Target, aminoglycoside N(3)-acetyltransferase from Bacteroides: MITFDSLRNDLKMLGVSSGDLLFLRISYKAIGRVEGGPKTFVDALLDVVGKEGTIVVTAFPSRYSSFMRFFYKYNLSNKLISKTGAISNIVLSNPNVSVSAHPTLPFAVIGAKAQELIEHKDNDSFSNYDILKKMLSMNGKCLRIGGEPFDGTTHIALTDFLKKMGYYQVRESSGRYYYNSKNKKIWYDKLPSLFCPQGFFNFYQKKLKDSIIVSSGYVGEGEAVITDMSTSYKIEKEQLFKNSYALFCDDPDCIWCRVSYSYSDLSYFNYINIQLKQLFKKRSKKALKNIYKVLLLIFFGKKCQ

Starting binder: MDDKEFKKFVKELEKAFEVAKENGIPKHGIKFLLQMKLEFEDDNDISDEQIIKRLKLIIKFMKEL

The two are predicted to dock like this:
Amino acid sequence: MITFDSLRNDLKMLGVSSGDLLFLRISYKAIGRVEGGPKTFVDALLDVVGKEGTIVVTAFPSRYSSFMRFFYKYNLSNKLISKTGAISNIVLSNPNVSVSAHPTLPFAVIGAKAQELIEHKDNDSFSNYDILKKMLSMNGKCLRIGGEPFDGTTHIALTDFLKKMGYYQVRESSGRYYYNSKNKKIWYDKLPSLFCPQGFFNFYQKKLKDSIIVSSGYVGEGEAVITDMSTSYKIEKEQLFKNSYALFCDDPDCIWCRVSYSYSDLSYFNYINIQLKQLFKKRSKKALKNIYKVLLLIFFGKKCQ
Amino acid sequence: MDDKEFKKFVKELEKAFEVAKENGIPKHGIKFLLQMKLEFEDDNDISDEQIIKRLKLIIKFMKEL
């Protein structure tokens, strides 16, 4: 049974220090059986970073189809429930939590830098991942335990690249209602761009991990690393400007890489023709679904950065 | 559906997308978009048969051009 004291020691041995500013990417399952559950882990982490430390998690709620906004009402609640994991909901339930104002991409923050990070003066506009952008200039680090090796900086680097080049991605639109500065209920649907998980994993293995890992070890049974967020962002941005396809995978059927970007190598109709040949040749269930998915992008897609 | 019927369906679908590429989406496409969007909320486990049914509707719309 993993204890508070063992977790505290594991975090210190990993290199978590008093005063650290940490973005958390944690699979609670990877830690193992913890006495007192995920709350014990959060309490141990808060003890190690101390009163001058700060922890940040995603607290992203459900989103709804943009077209369904006319058929369903979503009433904003003071009680936010995160769709981004058990650790996020433990942090949200902490009495000292602060939550950022972004309608679809809120973050939950506990610690000394919480007010600075969540500060938002205008409920009439929002910037995606603004909290993580602030962390880049504040010596922010990512603590990852288990799971896949992405920490949010890739979203920032990709957005900056797409904006600078005048590129975009097409994605199916979705959103949520929020209240603006005049307390009027407004639909928010500005989506972030998304990268291909397989493409990013290949990029991480080849270009990032050796340069961004500050320390590695175990927390409970979970493999853990601390990464430097500003270094990750810098490398990601440099590599994207050198090679526009740096985050693309090699899968010829990947809709994300092959068609969803304004600079992808296939048009929607060329991609459909390739899939039609597979459907004709061998009745591929994959090809049938791929045609349908591109159809959804054609009819319901929205440009995003 | 036997192999001959399926191959005929695929060829008709290919032709419909060629027409859409050359001429754009017809005005009946608004009706198609609404029908697809209303079914979208139930699509986490959309079957192959439901996909084929929706694609046949596209073929029908393209033939009405």
């Amino acid at each position: 049974m993993i204890t508070f004291d063992s977790l505290r020691n594991d975090l210190k041995m990993l290199g978590v220090s008093s005063g650290d500013l940490l973005f958390l990417r944690i699979s609670y399952k990877a830690i193992g059986r913890v006495e007192g559950g995920p709350k014990t882990f959060v309490d141990a982490l808060l003890d190690v970073v101390g009163k001058e430390g700060t922890i940040v998690v995603t607290a992203f709620p459900s989103r709804y189809s943009s077209f369904m906004r006319f058929f369903y009402k979503y009433n904003l609640s003071n009680k936010l429930i995160s769709k981004t994991g058990a650790i996020s909901n433990i942090v949200l339930s902490n009495p000292n939590v602060s939550v950022s104002a972004h309608p679809t991409l809120p973050f939950a923050v506990i610690g000394a830098k919480a007010q600075e990070l969540i500060e938002h003066k205008d409920n009439d506009s929002f910037s995606n991942y603004d909290i993580l952008k602030k962390m880049l200039s504040m010596n922010g680090k990512c603590l990852r335990i288990g799971g896949e090796p992405f920490d949010g900086t890739t979203h920032i680097a990709l957005t900056d690249f797409l904006k600078k080049m005048g590129y975009y991605q097409v994605r199916e639109s979705s959103g949520r209602y929020y209240y603006n500065s005049k307390n009027k209920k407004i639909w928010y649907d500005k989506l972030p761009s998304l990268f291909c998980p397989q493409g990013f994993f290949n990029f991480y293995q080849k270009k990032l991990k050796d340069s961004i890992i500050v320390s590695s070890g175990y927390v409970g049974e979970g493999e853990a690393v601390i990464t430097d967020m500003s270094t990750s962002y810098k490398i990601e941005k440099e590599q994207l400007f050198k090679n526009s396809y740096a985050l693309f995978c090699d899968d010829p059927d990947c809709i994300w890489c092959r068609v969803s970007y304004s600079y992808s190598d296939l048009s929607y109709f060329n991609y459909i023709n390739i899939q039609l040949k597979q459907l004709f040749k061998k009745r591929s269930k994959k090809a049938l679904k791929n045609i349908y998915k591109v159809l959804l992008l054609i009819f319901f897609g929205k440009k995003c950065q | 559906m036997d192999d001959k019927e399926f191959k005929k369906f695929v060829k008709e679908l290919e032709k419909a997308f060629e027409v859409a590429k050359e001429n754009g989406i017809p005005k009946h496409g608004i009706k198609f978009l609404l029908q697809m969007k209303l079914e979208f909320e139930d699509d986490n486990d959309i079957s192959d048969e439901q996909i084929i049914k929706r694609l046949k509707l596209i073929i029908k719309f393209m033939k009405e051009l």

All structures and binding outcomes here were computed predictions, not measurements.

## Design 1: E14R

With E14R in its first helix, the binder was predicted to form a far looser complex than the starting design, which remained the reference (the best design so far). Binder E14 had rested against target L276. The variant could not be placed reliably on the target, so no new contacts showed whether the reversed charge or the longer side chain was responsible.

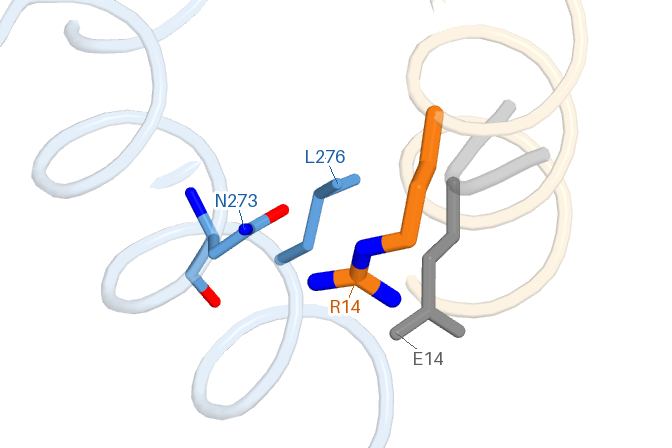
E14R overlaid on the earlier pose, with the old side chain in gray, the new one in orange and target N273 and L276 in blue. Throughout, dashed lines are the polar contacts of just the one model drawn; the discussion ignores those that don't recur across predictions.

## Design 2: E41Y

For the loop swap E41Y, the computed verdict was strongly detrimental, and it was dropped. Binder E41 had touched target M68. An aromatic ring can suit a methionine neighbor, but this variant had no dependable binding position from which to read a cause.

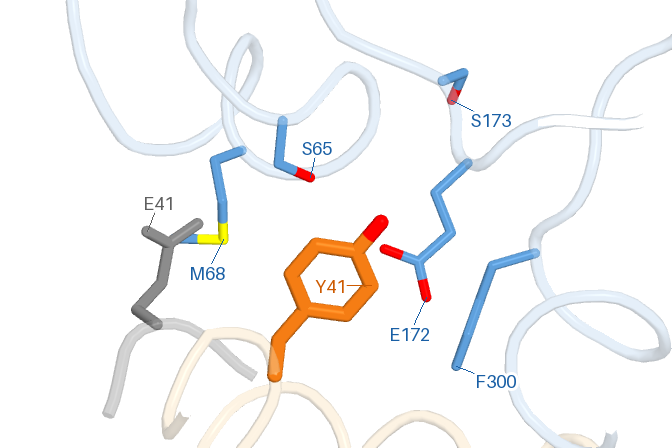
E41Y overlaid on the earlier pose, near target S65, M68 and F300.

## Design 3: D3Y

Placed in the first helix of the reference, D3Y seemed highly unfavorable to predicted binding and was discarded. Binder D3 had formed a salt bridge with target R283, which an uncharged tyrosine cannot do. That loss may have contributed, although the variant's placement was too uncertain to tell.

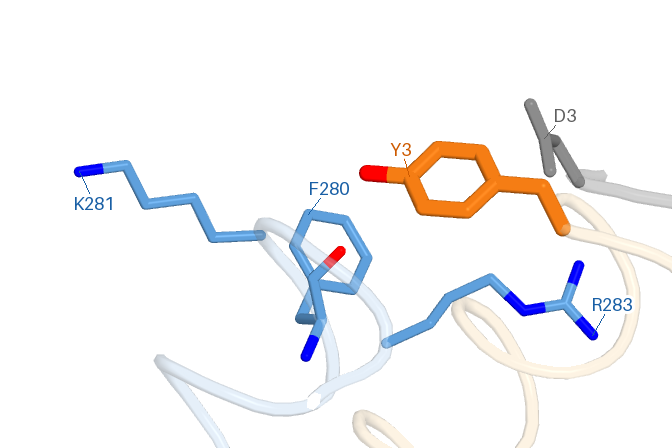
D3Y overlaid on the earlier pose, with target F280, K281 and R283.

## Design 4: A20L and I51L

The binder bearing A20L in the first helix and I51L in the third was predicted to form a tighter complex than the reference. Binder A20 had touched target F269, whereas the larger L20 reached target I298. Binder L51 kept the isoleucine's contacts with target L288, K289 and Y292 and added K285.

The whole binder also shifted. Its L13, E14 and I25 gained contacts with target I291, F280 and I298, respectively, while its K7, F17 and I46 parted from target F280, I291 and Y292. A better fit to this largely hydrophobic surface was a plausible explanation, but neither swap could be credited alone. Both were carried forward in the new reference.

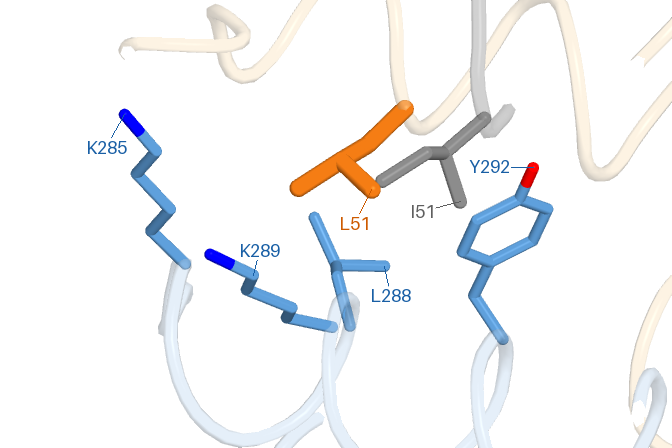
I51L with target K285, L288, K289 and Y292.

## Design 5: L13F and E14D

Modelling L13F and E14D together in the first helix gave a strongly detrimental result, and neither was kept. Binder F13 retained the leucine's contacts with target L276 and I291 and added L295. The shorter D14 still touched target F280 but no longer reached L276, and binder L20 lost target I298. The ring may have crowded the interface, or the aspartate may have covered too little of it.

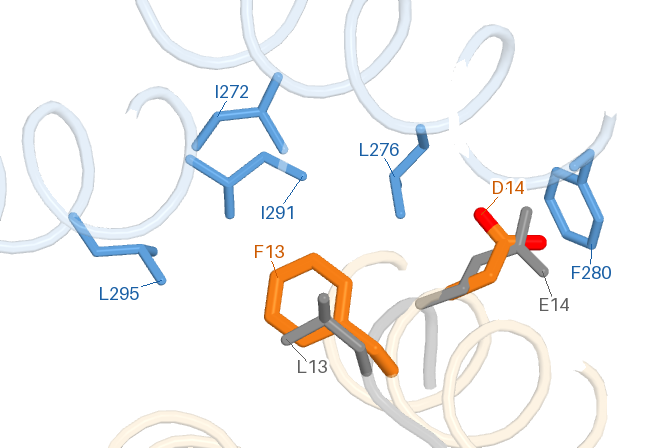
L13F and E14D with target I272, L276, F280, I291 and L295.

## Design 6: I46L

The loop swap I46L appeared inconsequential for predicted binding, so the reference stood. Old and new residues both made a backbone hydrogen bond to target K285, a kind of bond that needs no particular side chain. Binder L46 also touched target Y292, and binder K37 gained target F67, but binder L34 and I58 lost target F300 and Y292, respectively. The gains and losses may have cancelled.

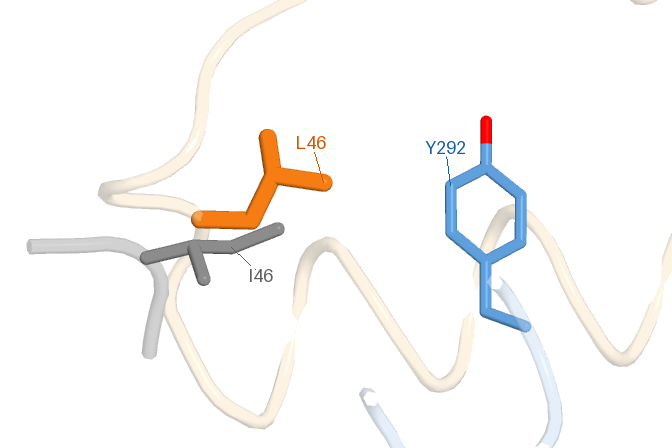
I46L beside target Y292.

## Design 7: I25A and E39Q

With I25A in a loop and E39Q in the second helix, the complex was expected to be about as tight as the reference, and the pair was not adopted. Binder I25 had lain against target I298 and F299, while the small alanine reached only F299. Binder Q39 lost the glutamate's contact with target S65. Unless the swaps offset each other, neither lost contact mattered much.

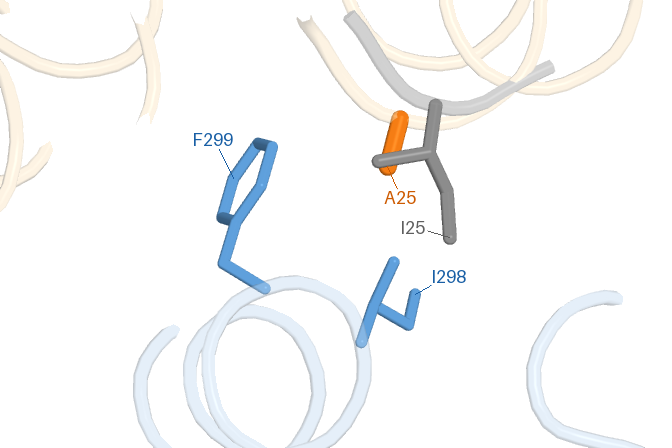
I25A with target I298 and F299.

## Design 8: K21L

The computed verdict on K21L, in the first helix, was detrimental, and the lysine stayed. Both side chains lay against target F269, so a more hydrophobic residue brought no new partner; lysine's long carbon chain can already cover an aromatic ring. Elsewhere, binder D48 lost its salt bridge to target R283, which suggested an indirect cost.

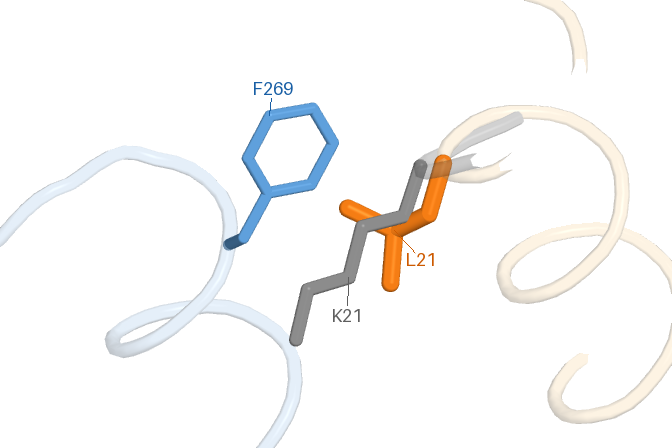
K21L beside target F269.

## Design 9: E39L

In the second helix, E39L seemed unfavorable to predicted binding and was set aside. Binder E39 had touched target S65, whereas leucine found no lasting partner. Design 7 had lost that contact without penalty, so a likelier cause was the salt bridge between binder D48 and target R283, which disappeared here too.

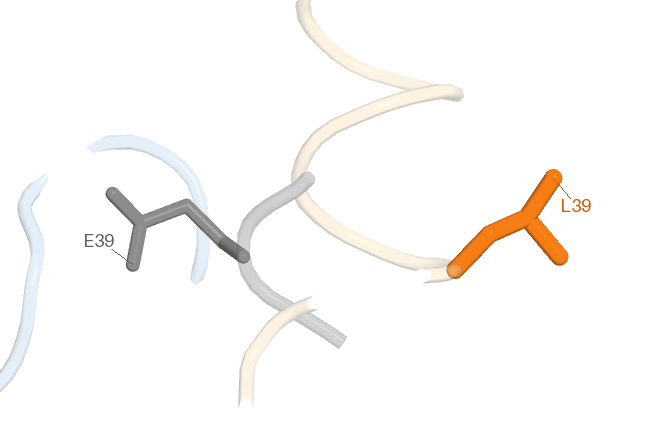
E39L with the old binder overlaid on the new pose and no target residue near enough to draw.

## Design 10: K11I and M36V

The complex carrying K11I in the binder's first helix and M36V in its second was predicted to be much like the reference, which was retained. Binder I11 touched target F280, as the lysine had. Binder M36 had spanned target F67 and F71, while the shorter valine reached only F67. Both positions appeared to tolerate a branched hydrophobic side chain, at least in combination.

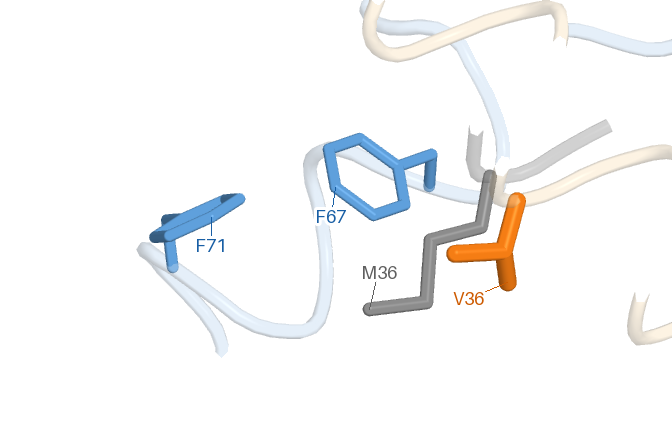
M36V with target F67 and F71.

## Design 11: Q35M

When Q35M in the second helix was modelled, it came out as detrimental and was dropped. Methionine kept the glutamine's contacts with target F67 and F300 and added S66, so its immediate surroundings did not explain the result. Binder D48, however, switched its salt bridge from target R283 to K285. As in designs 8 and 9, weaker predicted binding accompanied the loss of that R283 pairing.

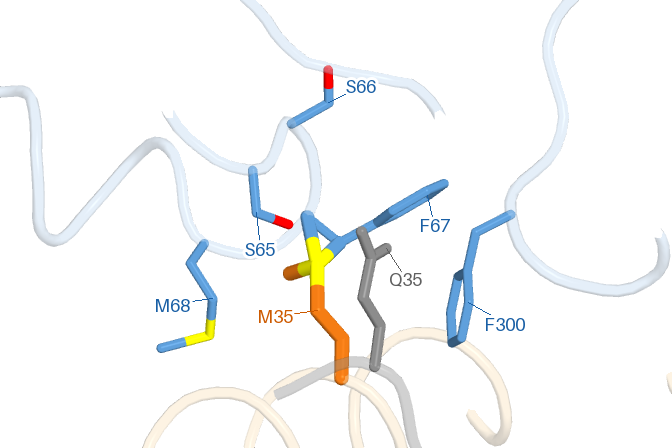
Q35M with target S65, S66, F67, M68 and F300.

## Design 12: D48E

Placed in the third helix, D48E appeared favorable to predicted binding, and this design became the reference. Binder D48 had paired with target R283 and leaned against K285. E48 kept the salt bridge and lay against target L288 instead, while binder D3 recovered the bridge to R283 seen in the starting design. Glutamate's extra methylene group plausibly let the charge reach the arginine while the carbon chain met the leucine.

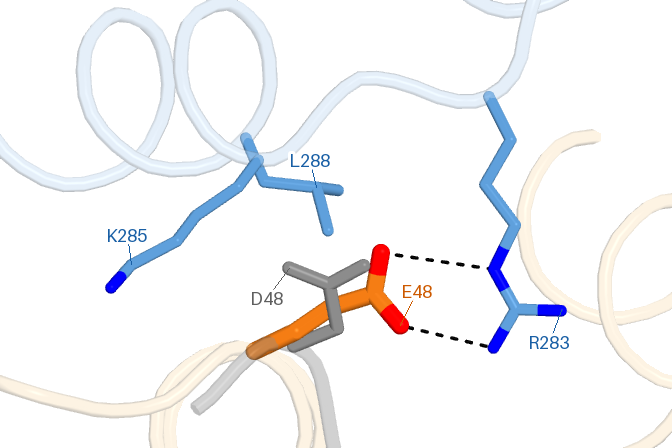
D48E with target R283, K285 and L288.

## Design 13: D42P

With the loop swap D42P, the complex was predicted to be about as tight as the new reference, and the swap was not kept. Neither aspartate nor proline held a consistent contact with the target, which probably explained the tolerance. Binder F9 gained a contact with target L288, without evident benefit.

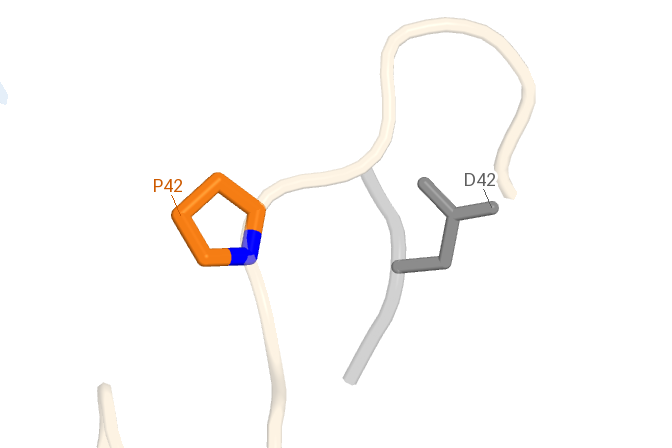
D42P with the old binder overlaid on the new pose and no target residue within drawing range.

## Design 14: L38K and I46L

For L38K in the second helix combined with I46L in a loop, the computed verdict was detrimental, and the reference stood. Binder L38 had rested on target Y292, but lysine made no stable contact. Binder L46 again kept the backbone bond to target K285 and touched Y292. The binder shifted, bringing its F9 to target L288 and its F61 to target F299. Because I46L alone had been neutral, albeit in an earlier reference, the likelier cause was the charge replacing a hydrophobic contact at position 38.

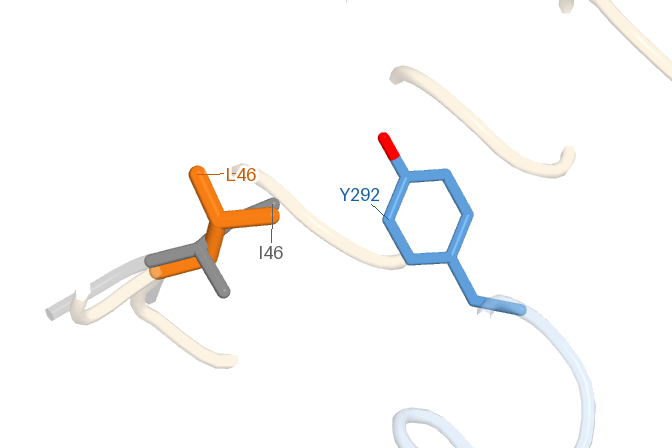
I46L beside target Y292, with the old binder overlaid on the new pose.

## Design 15: E39H

E39H, in the second helix, seemed to make little difference to predicted binding and was not adopted. Histidine gave up the contact with target S65, as glutamine and leucine had. Only the leucine design had suffered, which suggested that polarity at binder position 39 mattered more than this contact or a negative charge.

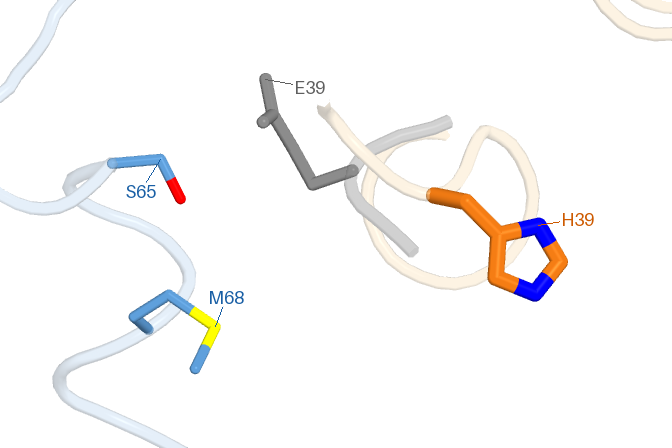
E39H with target S65 and M68.

## Design 16: L55P and I58M

The binder bearing L55P and I58M, both in the third helix, was predicted to form a far looser complex, and the pair was discarded. Binder L55 had touched target L288 and Y292, whereas proline held neither. Binder I58 had spanned target Y292, L295 and F299, but methionine kept only L295.

The binder also moved. Its L13 and E14 lost target I291 and F280, respectively, its K7 gained F280, and its F17 traded target F269 for I291 and L295. Proline lacks the amide hydrogen that a helix relies on and may have distorted this one, although the swaps were not tested separately.

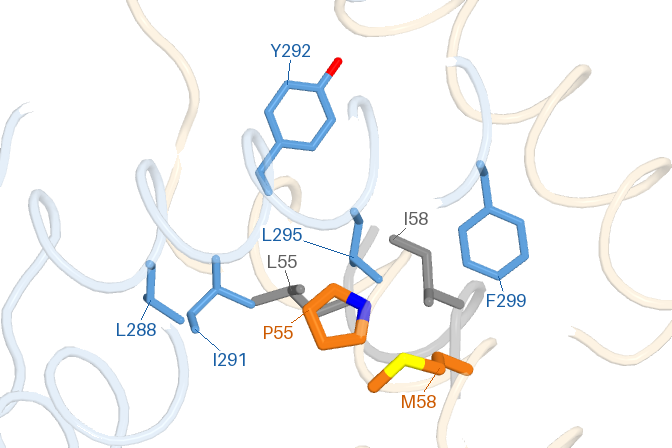
L55P and I58M with target L288, I291, Y292, L295 and F299.

## What the target wants from a binder

Design 12 was the best overall. It carried A20L, D48E and I51L and was predicted to bind far better than the starting design.

Final binder: MDDKEFKKFVKELEKAFEVLKENGIPKHGIKFLLQMKLEFEDDNDISEEQLIKRLKLIIKFMKEL

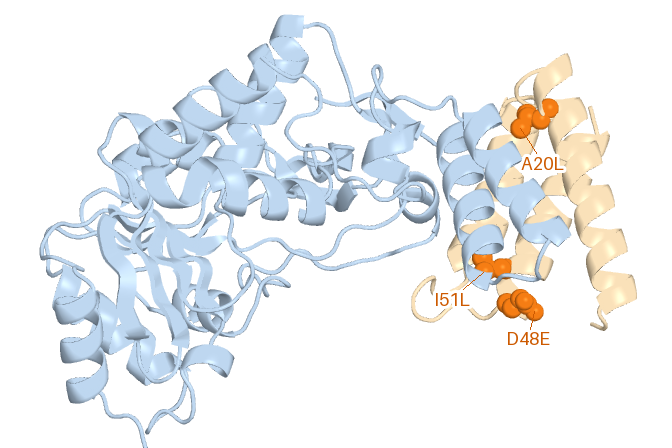
The final complex, with the target in pale blue, the binder in pale orange and the side chains changed by A20L, D48E and I51L as orange spheres.

The predictions favored broad hydrophobic coverage of the target's helical surface from F269 to F300. In the binder's first helix, F6, V10, L13 and F17 covered a patch including target L276, L279 and F280, while binder L20 reached target I298 and F299. Binder L38, L51, L55 and I58 gathered around target Y292, to which binder R54 made a hydrogen bond. Binder F32, Q35, M36 and F40 met a second patch at target F67, M68, F70 and F71. Leucines at binder positions 20 and 51 were favored as a pair, though many of the other contacts were never varied.

The predictions also favored acidic side chains beside target R283, with aspartate at binder position 3 and glutamate at 48. They supported keeping binder E14, K21, Q35 and E41, although E41 had no steady contact in the final complex, and keeping position 39 polar.

They argued against proline within the third helix and lysine at position 38, each on the evidence of a paired swap. Added hydrophobicity was no general remedy either: K21L, Q35M and E39L each weakened predicted binding, and each coincided with the loss of the salt bridge from binder position 48 to target R283.